# Minibinder variants against an Actinomycetes response regulatory domain-containing protein

Target sequence: MTSTEIGHPNAATEAETVDLLIYSDDIDTRRAVIEAVGRRPGKGLPLVRWTESATHAGVVKKVEEGSFALLVLDGEAAKVGGMAISRQLKNEIFQCPPVLILTARPQDAWLATWADADAVVTAPYDPIALQEAVAGLLRAGRQQ

Starting binder: SKRRRFQALVLEYSSAYLNELKRLFAAKYGTNAEMGEKFFAENKKEIKKTIAEIEEKALREVQ

Predicted starting complex, target first:
């Protein structure tokens, strides 16, 4: 019997979606991250939906108003880099989402420890490294 | 709001300070990425003090 369901097939009944935030003032960086991660970052993980912010004020507002599973913050963003934002959010928000920091240089990665970030990816932002970092953080959060 | 303005000032001042720390790191250790934990340990107290001063300054400016 090749029965489709009685009634209607409904793709929405199978899809779990989580919200992710990407902060960078550089649109090419935001697009590269979104494309590298894809709609499903790894086996057994939900689909992802991105919210973008080009400004640090937008990040703070969106994190307070939304419920994100992960924040990706560009450490190289102009005016206010993701390291300072990560530190502030981790200090101010109860159960702050996991944070992935993007850095330009390996020698700047020590700031991720000060920022209380959960992971770091150093440029060039290899798509596999980005996808693996995001998937790893999402898996860790789901075990909790 | 005063809270939003405070947060924005702390972020801006902290970000400028972090850029200064990157400069100081490079002056001492160049591109030697493995020295990061040592640099943090060497400067930990000064970093905490400076961040607290930044927060106090931002608070005064929004009052």
């Amino acid at each position: 019997m090749t029965s489709t369901e009685i009634g209607h097939p409904n793709a929405a009944t199978e899809a779990e979606t989580v919200d992710l935030l990407i902060y960078s003032d550089d649109i090419d960086t935001r697009r590269a991250v979104i494309e590298a991660v894809g709609r499903r970052p790894g086996k057994g993980l939900p689909l992802v939906r991105w919210t973008e912010s080009a400004t640090h004020a937008g990040v703070v507002k969106k994190v307070e108003e939304g419920s994100f599973a992960l924040l990706v913050l560009d450490g190289e963003a102009a005016k206010v880099g993701g390291m300072a934002i990560s530190r502030q959010l981790k200090n101010e928000i109860f159960q702050c989402p996991p944070v992935l920091i993007l850095t330009a240089r390996p020698q700047d990665a020590w700031l991720a420890t000060w920022a209380d970030a959960d992971a770091v990816v150093t440029a060039p932002y290899d798509p596999i490294a980005l996808q693996e970092a995001v998937a790893g953080l999402l898996r860790a959060g789901r075990q909790q | 709001s005063k809270r939003r303005r405070f947060q924005a000032l702390v972020l801006e001042y902290s970000s400028a300070y972090l850029n200064e720390l990157k400069r100081l790191f490079a002056a001492k250790y160049g591109t030697n990425a493995e020295m990061g934990e040592k640099f943090f340990a060497e400067n930990k107290k000064e970093i905490k003090k400076t961040i607290a001063e930044i927060e106090e300054k931002a608070l005064r400016e929004v009052q």

Every structure and binding effect here is a computational prediction, not a measurement.

## T31N

The starting binder is the first parent, and its loop residue T31 rests against target Q107. With T31N, affinity will probably stay put. Asparagine only grazes Q107, suggesting that this contact contributes little. The parent keeps T31.

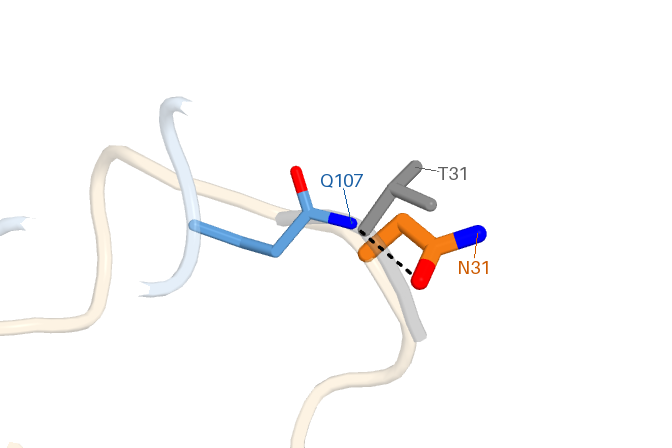
T31N beside target Q107, with the old side chain gray, the new one orange and the target residue blue. Dashes in these pictures mark polar contacts in a single prediction; the text follows the consensus of the predictions, so the two can differ.

## Q7N

Binder Q7, in helix 1, hydrogen-bonds to target E64 and E92 and lies against Q88. The binding outlook for Q7N is likely negative. The asparagine cannot be placed reliably; one methylene shorter, it may be unable to reach both glutamates. Q7 stays.

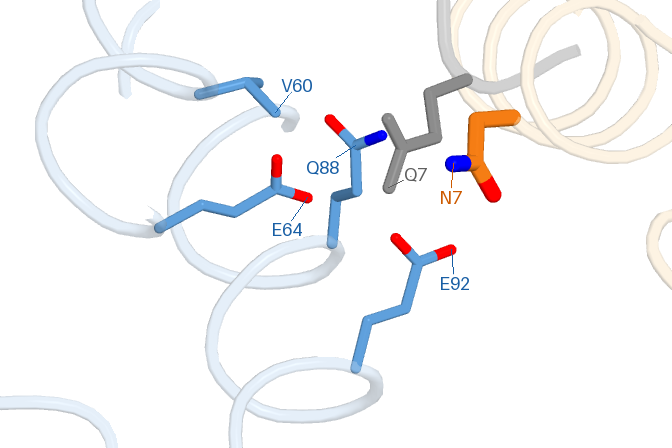
Q7N with target V60, E64, Q88 and E92.

## I51F

Binder I51, in helix 2, touches target W114. Under I51F, predicted binding is better. Phenylalanine meets the same tryptophan, perhaps offering its indole ring a broader nonpolar surface. This candidate becomes the parent.

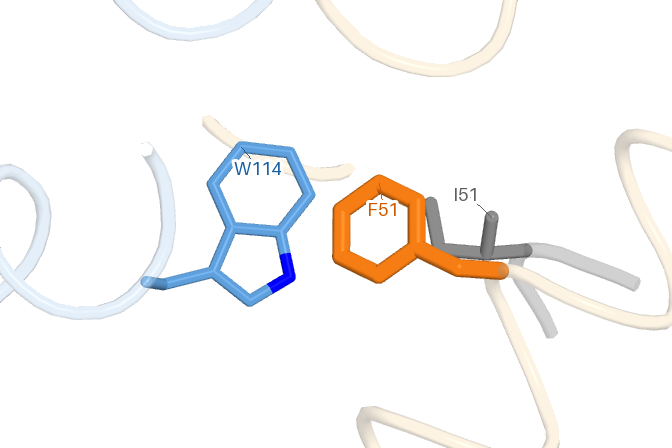
I51F next to target W114.

## F39N

Binder F39, in helix 2, sits against target W110. With F39N, affinity will probably fall sharply. The new side chain's position is uncertain, but a small polar amide is likely a poor substitute for a ring covering tryptophan. The replacement is dropped.

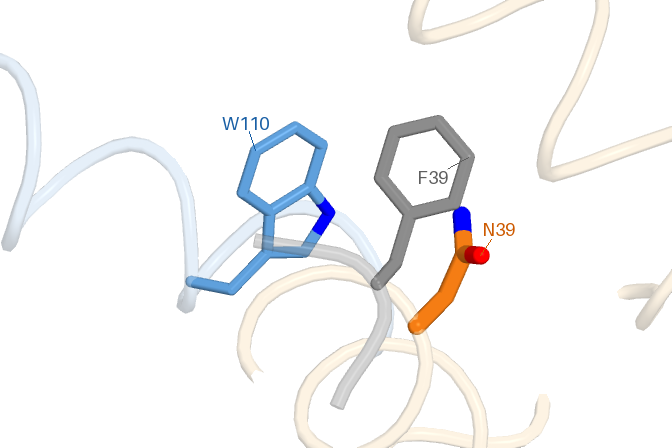
F39N next to target W110.

## L18F

Binder L18, in helix 1, contacts a hydrophobic patch formed by target M83, A84, L111 and W114. The computed binding outlook for L18F is strongly positive.

Phenylalanine keeps those partners and adds target R87 and A115. Binder L21, F40 and K44 gain contacts with target L111, T113 and W114, respectively, while binder S15 loses its hydrogen bond to the target G81 backbone. The larger ring probably fills the patch more completely. This candidate is the new parent.

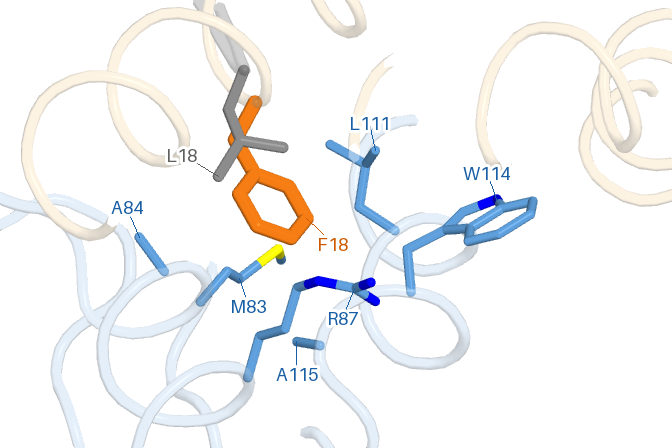
L18F among target M83, A84, R87, L111, W114 and A115.

## R3K

In this parent, binder R3 in helix 1 has no lasting partner on the target. Under R3K, modelled binding is essentially unaffected. Lysine finds no stable partner either and keeps the positive charge, so presumably little changes. R3 remains.

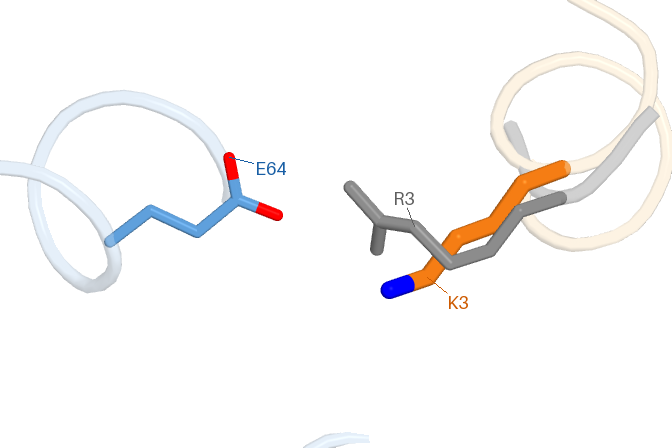
R3K shown with target E64.

## E55S

Binder E55, in helix 2, only brushes target N91. With E55S, affinity will probably hold level. Serine makes no consistent contact, and the glutamate seems to have offered little to lose. The parent is unchanged.

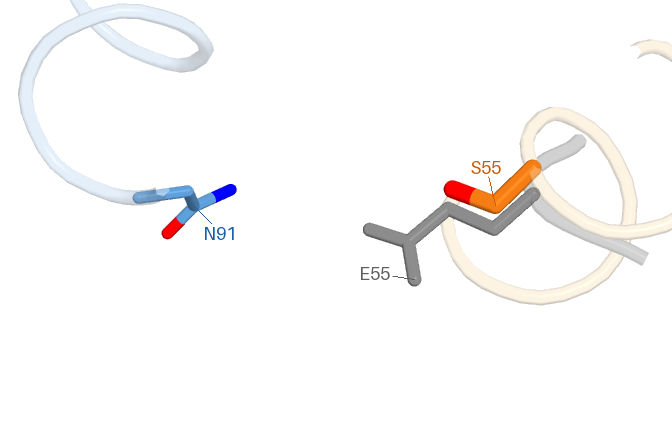
E55S shown with target N91.

## K44F

Binder K44, in helix 2, lies against target W114. The binding outlook for K44F is likely neutral. Phenylalanine also touches W114, but lysine's methylene chain may already supply all the useful surface here. K44 is retained.

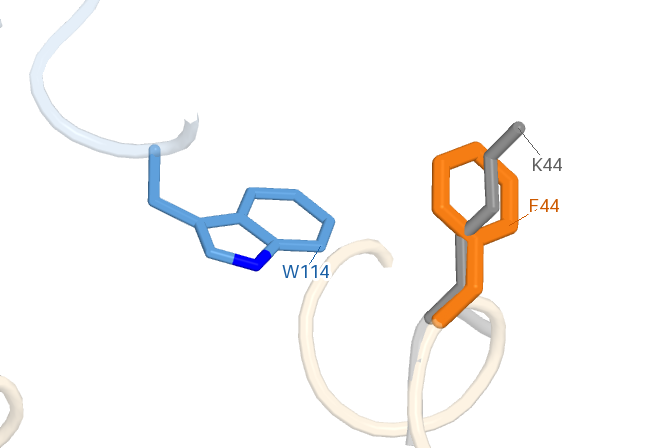
K44F beside target W114.

## L11G

Binder L11, in helix 1, contacts target H56, V80, A84, I85 and Q88. Under L11G, binding is predicted to improve.

Glycine merely skims target H56, V80, A84 and Q88, and binder I47 loses target W110. However, binder S14 now meets target A84, and binder Q7 and S15 gain hydrogen bonds to target E64 and the G81 backbone, respectively. Removing the side chain may let the helix settle closer, outweighing the lost packing and glycine's usual cost to helix stability. G11 is carried forward.

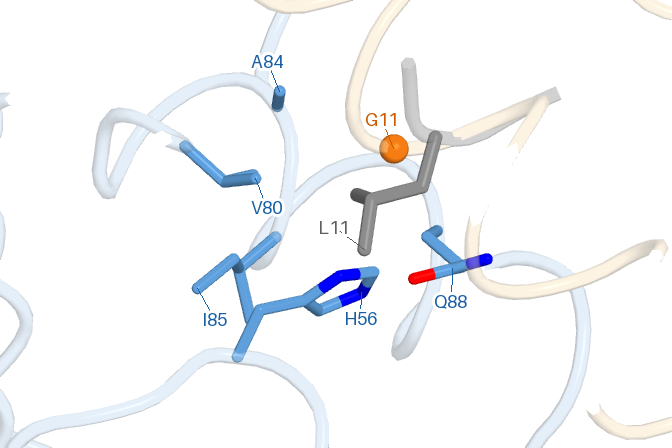
L11G with target H56, V80, A84, I85 and Q88.

## R3K on the G11 parent

Binder R3 now forms a salt bridge with target E64. With R3K, affinity will probably remain about the same. Lysine preserves the bridge, so either cation appears to serve. The parent keeps arginine.

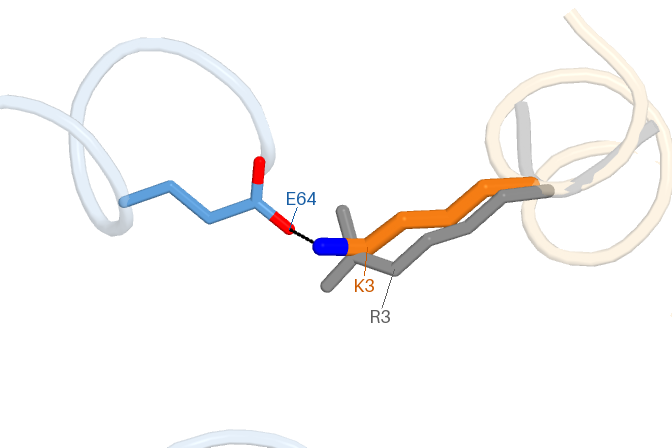
R3K beside target E64.

## R4E

Binder R4, in helix 1, also forms a salt bridge with target E64. For R4E, the binding outlook is likely neutral. Reversing the charge removes the bridge and brings no substitute contact. The pairing may be dispensable because binder R3 engages the same glutamate. R4 stays.

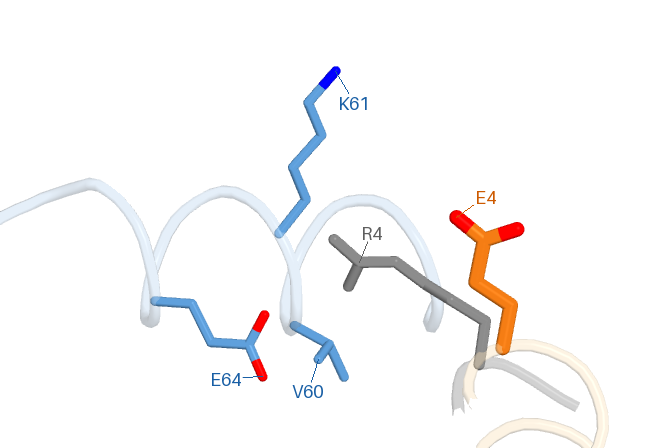
R4E with target V60, K61 and E64.

## F18H

Binder F18 nestles among target M83, A84, L111, W114 and A115. Under F18H, predicted binding is worse. Histidine retains the first three but loses W114 and A115. Binder F40 trades target T113 for W110, and binder K44 leaves target W114. A smaller, more polar ring probably suits this hydrophobic patch less well. The candidate is set aside.

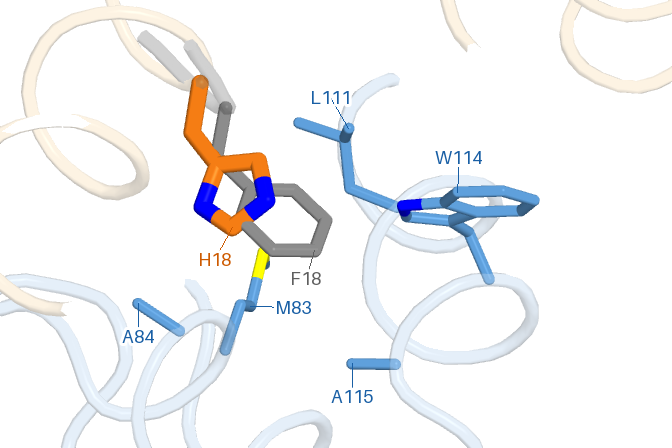
F18H among target M83, A84, L111, W114 and A115.

## E12L

Binder E12, in helix 1, makes glancing contact with target K79 and V80. With E12L, affinity will probably stay put. Leucine settles against V80, but this nonpolar contact may be too peripheral to matter. The replacement is not kept.

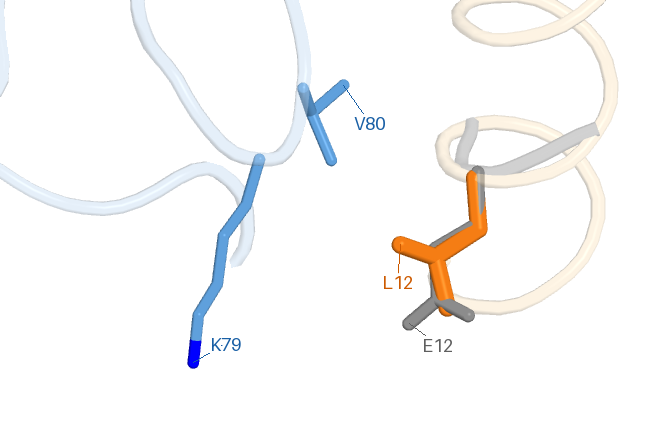
E12L near target K79 and V80.

## F18L

This candidate restores leucine at binder position 18, where phenylalanine touches target M83, A84, L111, W114 and A115. The computed binding outlook is strongly negative.

Leucine misses target L111 and A115. Binder Q7 also loses its hydrogen bond to target E64, and binder S14 and L21 part from target A84 and L111, respectively. Taken with histidine, this suggests that the site needs both bulk and nonpolar character, which may also help seat the rest of the helix. F18 stays.

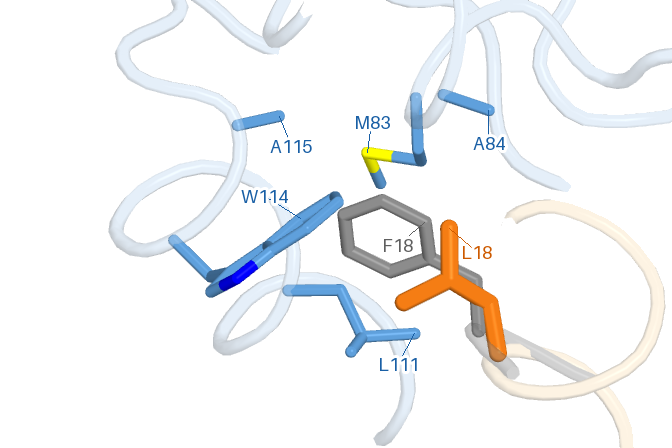
F18L among target M83, A84, L111, W114 and A115.

## K44S

Binder K44 still leans on target W114. Under K44S, expected binding is about the same. Serine keeps that contact, although binder F51 loses its own with the tryptophan. Since lysine, phenylalanine and serine fare alike, side-chain identity seems to matter little here. The parent stands.

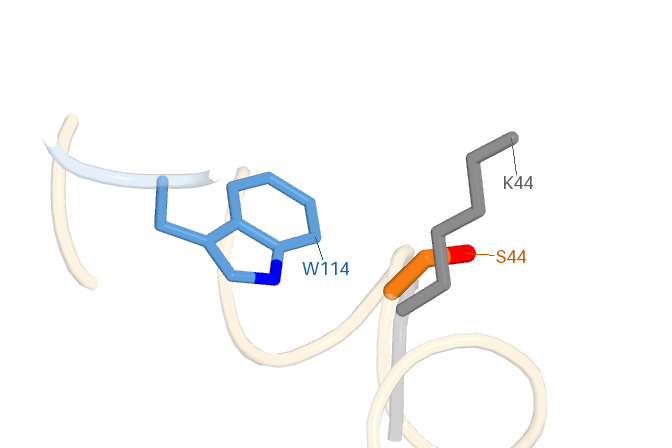
K44S beside target W114.

## F40S

Binder F40, in helix 2, contacts target T113 and W114. With F40S, affinity will probably increase. Serine touches target W110 and hydrogen-bonds to W114, while binder I47 regains target W110. A small hydroxyl-bearing residue may provide a polar partner while letting the helix fit more snugly against the tryptophans. The replacement is kept.

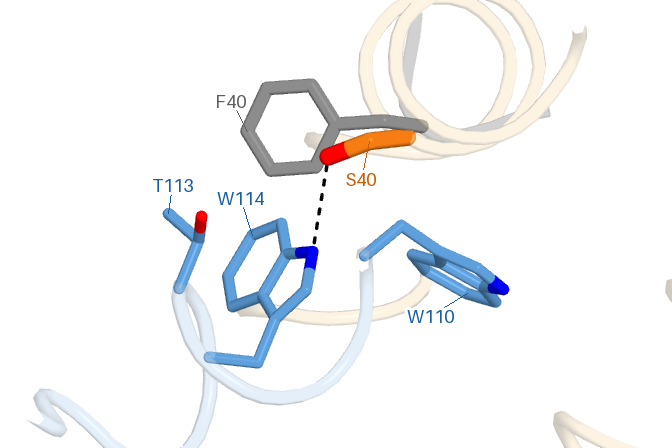
F40S with target W110, T113 and W114.

## L11G, L18F, F40S and I51F together

The best candidate overall carries these four replacements. It is predicted to bind far better than the start, and its interface is modelled with confidence.

Final binder: SKRRRFQALVGEYSSAYFNELKRLFAAKYGTNAEMGEKFSAENKKEIKKTFAEIEEKALREVQ

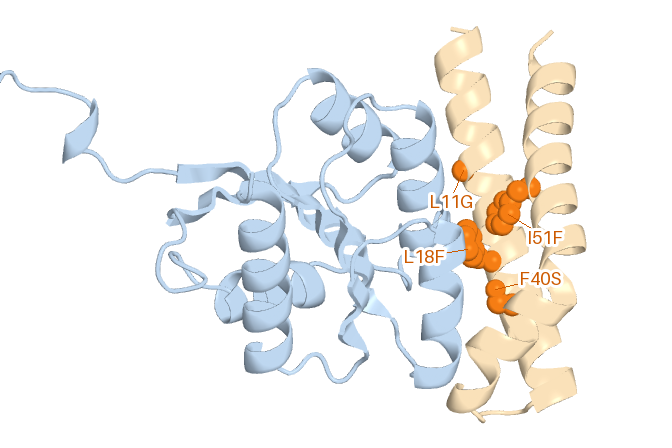
The final complex, with the target pale blue, the binder pale orange and the side chains that differ from the start as orange spheres.

## What this target wants from a binder

The predictions favor a hydrophobic core built on phenylalanines: binder F18 in the patch of target M83, A84, L111, W114 and A115, binder F39 against target W110, and binder F51 against target W114 and R87. They also favor small residues nearby, with glycine at binder position 11 and a hydrogen-bonding serine at 40, and glutamine at 7 to reach target E64 and E92.

The final model also pairs binder K22 with target E76 and sets binder L21 and F25 against target W110, though no candidate tests these. Binder positions 3, 4, 12, 31, 44 and 55 tolerate the individual replacements tried, with no clear predicted gain.

On the binder, the predictions argue most strongly against leucine at 18 and asparagine at 39. They also disfavor histidine at 18, the shorter amide at 7, and the bulk of leucine at 11 or phenylalanine at 40.